Designing a nanobody against ribosomal protein uL22

The site on the alphaproteobacterial large ribosomal subunit protein uL22 posed a mixed chemical problem. Its mostly helical surface exposed leucine, valine, phenylalanine and isoleucine among both acidic and basic side chains, so a binder had to cover greasy patches without leaving nearby charges buried and unpaired. All the structures and binding outcomes here were computer predictions, and none was measured.

Target sequence: MVAKKTNKTAMACGRSIRTSTRKLNLVAGSIRGLKVEKALVQLSFSPRRIAGEVKKVLQSAIANAENNHNLDVDKLVVAEAYVGKGLVMKRWTARARGRAGRIEKMFSNLTVVVREDEEKR

Starting nanobody sequence: EVQLVESGGGLVQAGGSLRLSCAASGFKSRTLLNYWYRQAPGKQRVVVASILRGGAAEYSNSVKGRFTISRDNAKNTVYLQMNSLKPEDTAVYYCARHAKINGSLVLHWGQGTQVTVSS

This is the structural model for those sequences.
Amino acid sequence: MVAKKTNKTAMACGRSIRTSTRKLNLVAGSIRGLKVEKALVQLSFSPRRIAGEVKKVLQSAIANAENNHNLDVDKLVVAEAYVGKGLVMKRWTARARGRAGRIEKMFSNLTVVVREDEEKR
Amino acid sequence: EVQLVESGGGLVQAGGSLRLSCAASGFKSRTLLNYWYRQAPGKQRVVVASILRGGAAEYSNSVKGRFTISRDNAKNTVYLQMNSLKPEDTAVYYCARHAKINGSLVLHWGQGTQVTVSS
Repeated sequence: MVAKKTNKTAMACGRSIRTSTRKLNLVAGSIRGLKVEKALVQLSFSPRRIAGEVKKVLQSAIANAENNHNLDVDKLVVAEAYVGKGLVMKRWTARARGRAGRIEKMFSNLTVVVREDEEKR
Repeated sequence: EVQLVESGGGLVQAGGSLRLSCAASGFKSRTLLNYWYRQAPGKQRVVVASILRGGAAEYSNSVKGRFTISRDNAKNTVYLQMNSLKPEDTAVYYCARHAKINGSLVLHWGQGTQVTVSS
């Protein structure tokens, strides 16, 4: 959906977590499309260590939505939740890709976008 | 000034029941979520139950079937009915609520109430 509800979205990005992008994306995927309150509950109950990091990013996105965009927190849904892996240390050292061997220290970035859900897609 | 005040804790024999109450006051912004957490000695605070604004409840596996969270909106109070208590349920129980404080959405905590289950 590209019809813009300007100032109806807000986002936050989380610091890299030393974990596989697959594990982080499973948690991020589990909150996509949920109302933020349901997403917060799901993350709070999750036994996965990284759920706490995802929750921090979601809380920041919610605060941004309310503080900077005056969005109604009761109407917010998780519109997007995606993991960036191309900017981890391995890609950073692409210029050093000349054979340092493999990178064991992959980091993932998380971006969460929330939006007021006034209309279904 | 926002306040959450827990009550109803105490000493109970294994297999017994307790009902905790959490009275809220001073909250002006909307309430997203209400929770009960517990913290056993030397351990991290963990969630045991939550209730959504619409009334749906979630429970940790360790208390599911024994604990029931409920809410009385007229009294602005959240309850935790704890049945079939076990010694491992011994902890300080905290109610918590997501609330906006100084521009941040934070989880606001009560002071806690001690629950002790003896064998």

Numbering ran sequentially along each chain and followed no antibody scheme. In the starting model, binder residues L33, Y35, V47 and S50 covered the patch around target L40, V41 and F45. Binder R30, R53 and E58 supplied salt bridges, while CDR3 reached target Q59, I62 and N67. Each mutant was made from, and compared with, the best design so far, called the reference.

The first mutant carried L105K, and the predicted result was a large loss of binding. The CDR3 leucine had rested against target I62, whereas the lysine mutant could not be placed reliably on the target. A charged group was probably a poor partner for that hydrocarbon surface, and the leucine stayed.

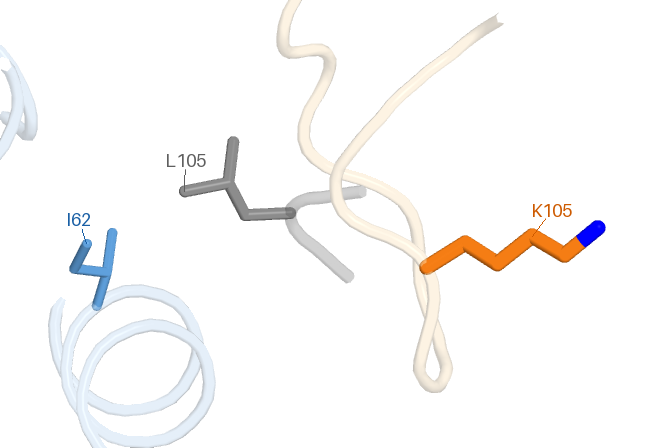
L105K laid onto the earlier design's pose near target I62, with the old side chain gray, the new one orange and target residues blue. These views use one predicted model apiece and draw its polar contacts as dashes; the text counts only contacts that most of the models share.

The binder with K100N was expected to bind about as avidly as the reference. This CDR3 lysine had only grazed target E66 and N67. Asparagine hydrogen-bonded to both, and binder L105 gained contact with target Q59. Exposed hydrogen bonds often do little more than replace bonds to water, which may explain the tie. The replacement was not kept.

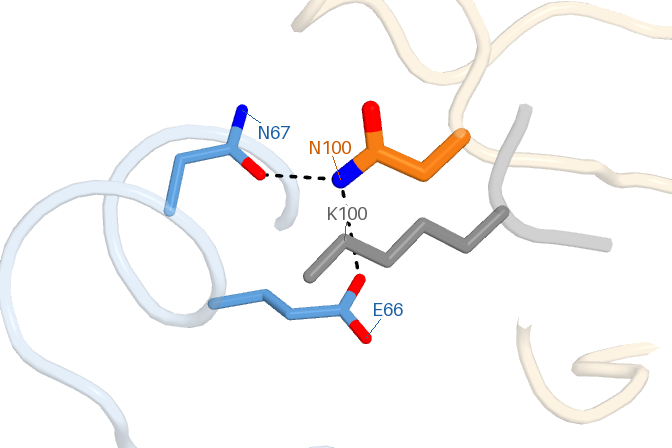
K100N beside target E66 and N67.

Relative to the reference, S50K with Y59N seemed in the model to strongly disfavor complex formation. In CDR2, S50 had sat against target V41 and F45, while Y59 had just brushed F45. The double mutant had no dependable binding geometry and was dropped. A long, charged lysine could have disrupted the hydrophobic patch, but neither replacement was tested alone.

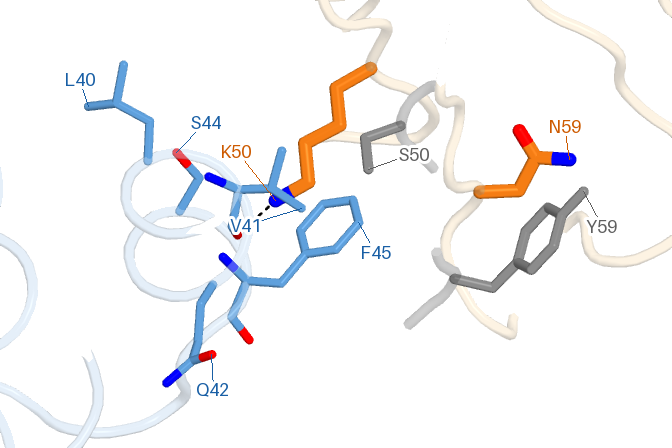
S50K and Y59N with target L40, V41, Q42, S44 and F45.

With Y35R in place, predicted binding was far weaker than for the reference. The CDR1 tyrosine had lain against target V41, and with arginine the model settled on no convincing complex. Exchanging an aromatic ring for a positive charge presumably spoiled the cover over that valine, so the tyrosine remained.

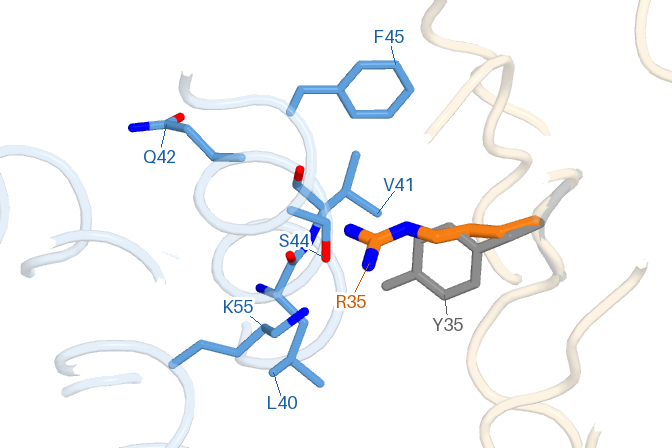
Y35R laid onto the earlier design's pose, with target residues including L40, V41, F45 and K55.

For L33H, the computed verdict was strongly unfavorable. This CDR1 leucine had nestled among target E37, L40 and V41. The histidine mutant gave no trustworthy pose and was discarded. One reading was that a rigid ring fitted badly so close to the target helix.

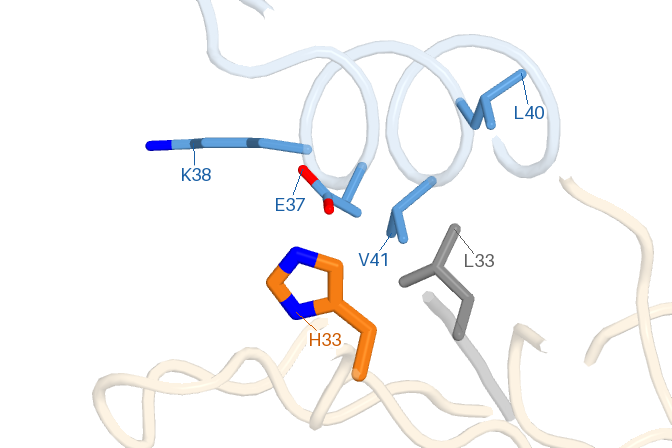
L33H among target E37, K38, L40 and V41.

When the binder took on E58W, the predicted result was a large loss of binding. The CDR2 glutamate had done two jobs, pairing with target K38 and leaning on V41 and F45. Tryptophan left the complex poorly defined and was rejected. Its extra hydrophobic surface apparently could not make up for the missing salt bridge, the added bulk, or both.

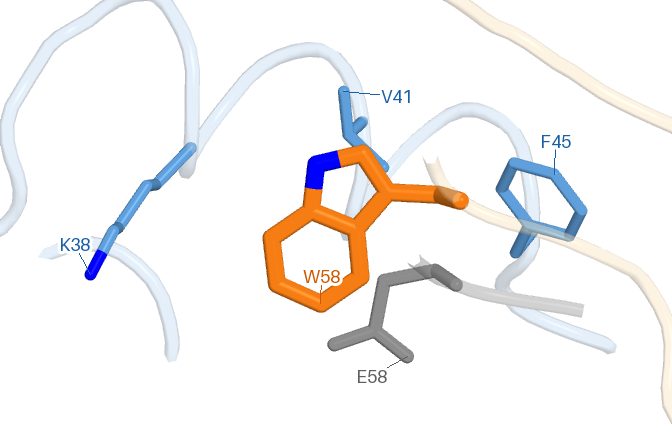
E58W with target K38, V41 and F45.

The Y35I mutant was expected to bind less avidly than the reference. The tyrosine's contact with target V41 gave way to an uncertain pose, although the penalty was smaller than with arginine. This suggested that hydrophobicity alone was insufficient and that the tyrosine's reach or shape mattered too. The starting design was still the reference.

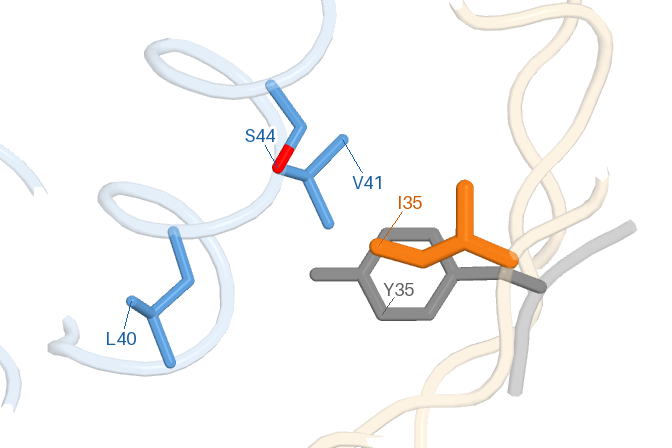
Y35I near target L40, V41 and S44.

Relative to the reference, H98D was predicted to strongly favor complex formation. The CDR3 histidine had touched target L40 and hydrogen-bonded to Q59. Aspartate kept a hydrogen bond to Q59 and added a salt bridge to target K55, while binder L105 also came against Q59. Giving that lysine a negative partner was the likely source of the gain. This mutant became the reference.

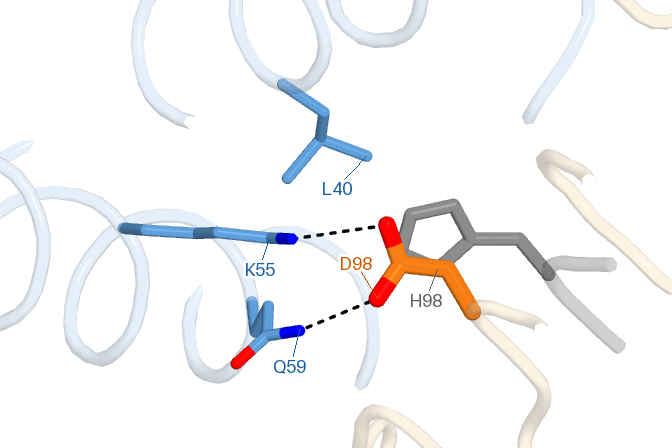
H98D with target L40, K55 and Q59.

With L33Y added, modelled binding was far weaker than for the new reference. Leucine's contacts with target E37, L40 and V41 were replaced by no credible arrangement, and the mutant was set aside. Together with the histidine result, this pointed to a position with too little room for an aromatic ring.

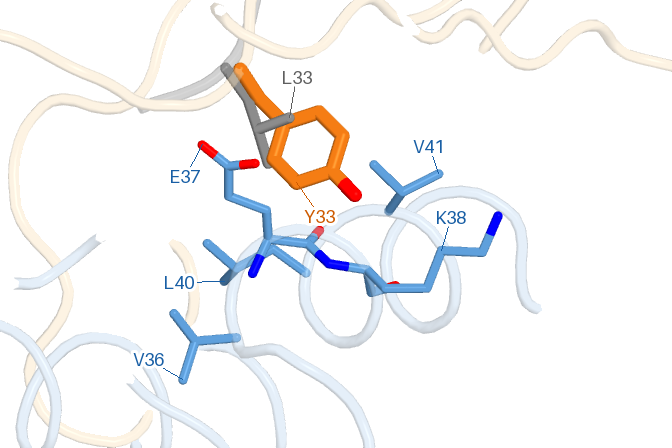
L33Y laid onto the earlier design's pose, with target V36, E37, K38, L40 and V41.

For R53T, the prediction was essentially no effect. In the reference, this CDR2 arginine lay against target D74 and formed a salt bridge with it. Threonine instead hydrogen-bonded to target E37, including through the backbone. One polar attachment seemed to have been traded for another of similar worth, and the reference stood.

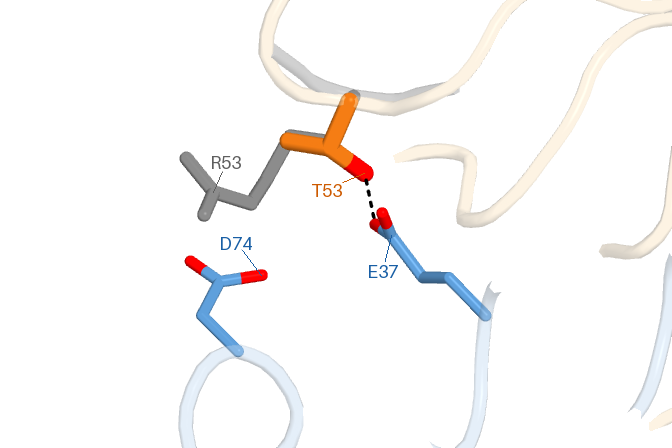
R53T with target E37 and D74.

When the binder took on R30Q and L105D together, the computed result was a large loss of binding. R30 in CDR1 had only skimmed target E66 and D74 in this reference, whereas L105 had covered target Q59 and I62. The mutant could not be positioned with confidence and was dropped. The earlier L105K result made a charge at 105 the natural suspect, though a contribution from R30Q could not be excluded.

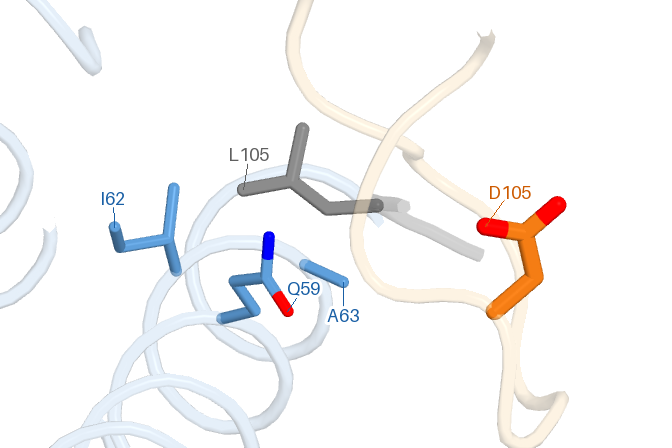
L105D laid onto the earlier design's pose near target Q59, I62 and A63.

The binder with K100I was expected to bind about as well as the reference. Here the lysine had lain along target E66, forming a salt bridge to it and a hydrogen bond to N67. Isoleucine made only glancing contact with target E66 and V73. As with asparagine, the tie suggested that polar contacts at this position added little net benefit. Lysine was retained.

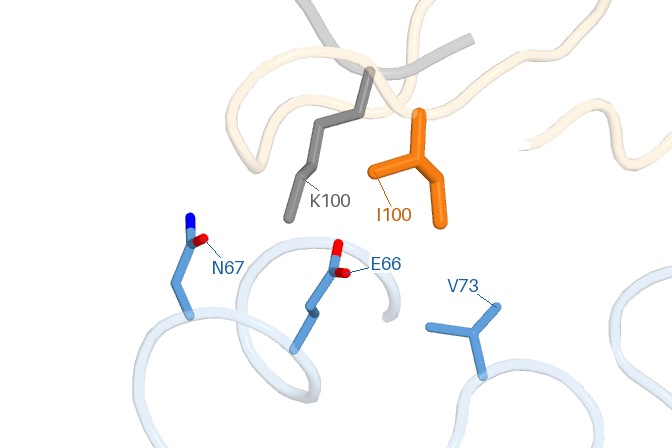
K100I with target E66, N67 and V73.

Relative to the reference, S50M appeared in the model to disfavor complex formation. Methionine kept the serine's contacts with target V41 and F45 and also reached S44, as did binder V47. The contacts alone therefore did not explain the loss. Crowding by a longer side chain was possible, and would also fit the mutant containing S50K. Serine stayed.

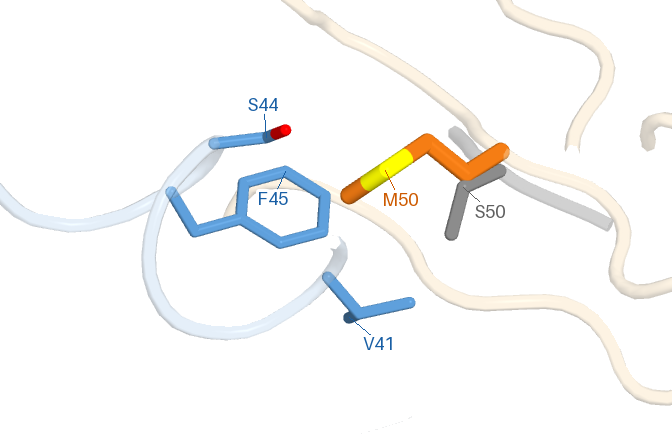
S50M with target V41, S44 and F45.

With L33A in place, predicted binding was stronger than for the reference. Alanine gave up the leucine's contacts with target L40 and V41, stayed against E37 and gained a backbone hydrogen bond to it. Binder L32 now met target E37, and binder Y35 and L52 gained contact with V41. Meanwhile, binder E58 left V41 and D98 lost its hydrogen bond to target Q59. The smaller residue plausibly let its neighbors settle onto the helix, consistent with the poor showing of both rings here. L33A joined H98D in the reference.

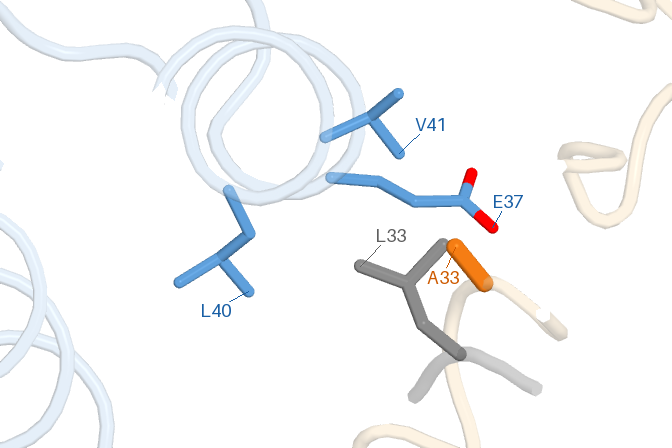
L33A with target E37, L40 and V41.

For R53T combined with S104R, the computed verdict was favorable. Threonine lost the arginine's salt bridge to target D74, but kept its packing and backbone hydrogen bond with E37 and added a further hydrogen bond there. In CDR3, neither serine nor arginine at 104 made lasting contact with the target. Elsewhere, binder Y35 gained a hydrogen bond to target K55, and binder K100 lost its packing against E66. R53T had been neutral in an earlier background and S104R was never tested alone, so neither could take the credit. Both were carried forward.

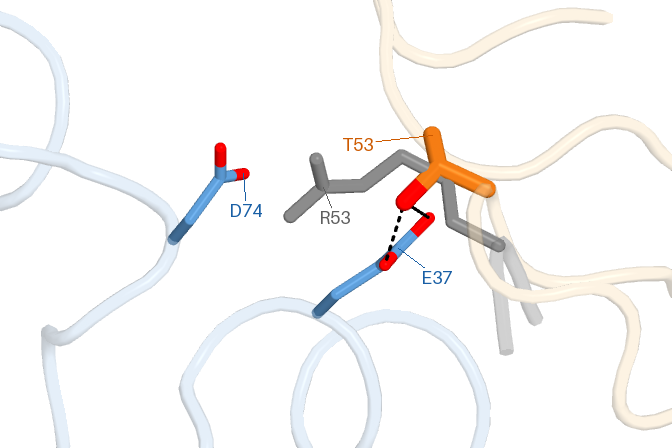
R53T in the double mutant, with target E37 and D74.

When the binder took on Y35S, the predicted result was a loss of binding. Tyrosine had spanned target V41 and S44 and hydrogen-bonded to K55, whereas serine held no steady contact. Binder E58 regained target V41 and D98 its bond to Q59, but D98 lost contact with target L40 and binder R30 its salt bridge to E66. Serine was probably too short to do the work of either the ring or its hydroxyl, and the reference was unchanged.

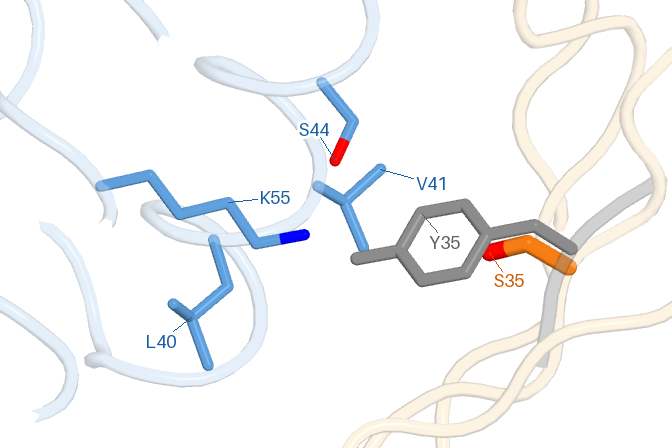
Y35S with target L40, V41, S44 and K55.

The best design overall carried L33A, R53T, H98D and S104R. It was predicted to bind far better than the starting nanobody, with a confidently modelled interface.

Final nanobody sequence: EVQLVESGGGLVQAGGSLRLSCAASGFKSRTLANYWYRQAPGKQRVVVASILTGGAAEYSNSVKGRFTISRDNAKNTVYLQMNSLKPEDTAVYYCARDAKINGRLVLHWGQGTQVTVSS

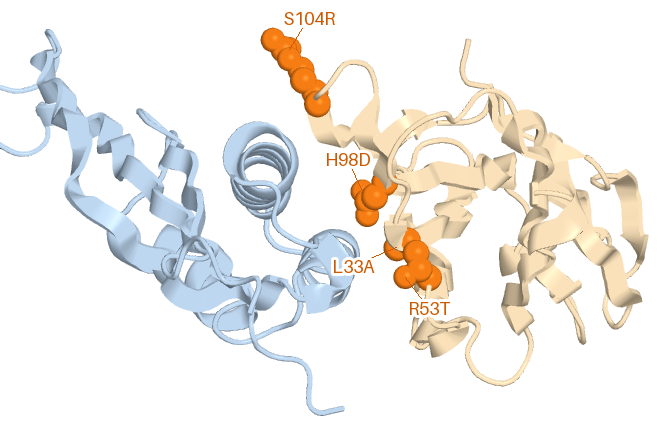
The whole final complex, with the target pale blue, the binder pale orange and side chains that differ from the start as orange spheres.

Taken together, the predictions favored a close, uncrowded fit around target V41 and F45. On the binder, that meant a small residue at 33, serine at 50, and tyrosine at 35 for both packing and hydrogen bonding. They also favored acidic partners for the target's lysines, with binder D98 facing K55 and E58 facing K38, and a nonpolar leucine at 105 over target Q59 and I62. Binder positions 53 and 100 were more forgiving, and T53 was favored only in a design that also carried A33 and R104. The choices to avoid were rings at 33, long side chains at 50, tryptophan at 58, charge at 105, and any of the tested substitutes for tyrosine at 35.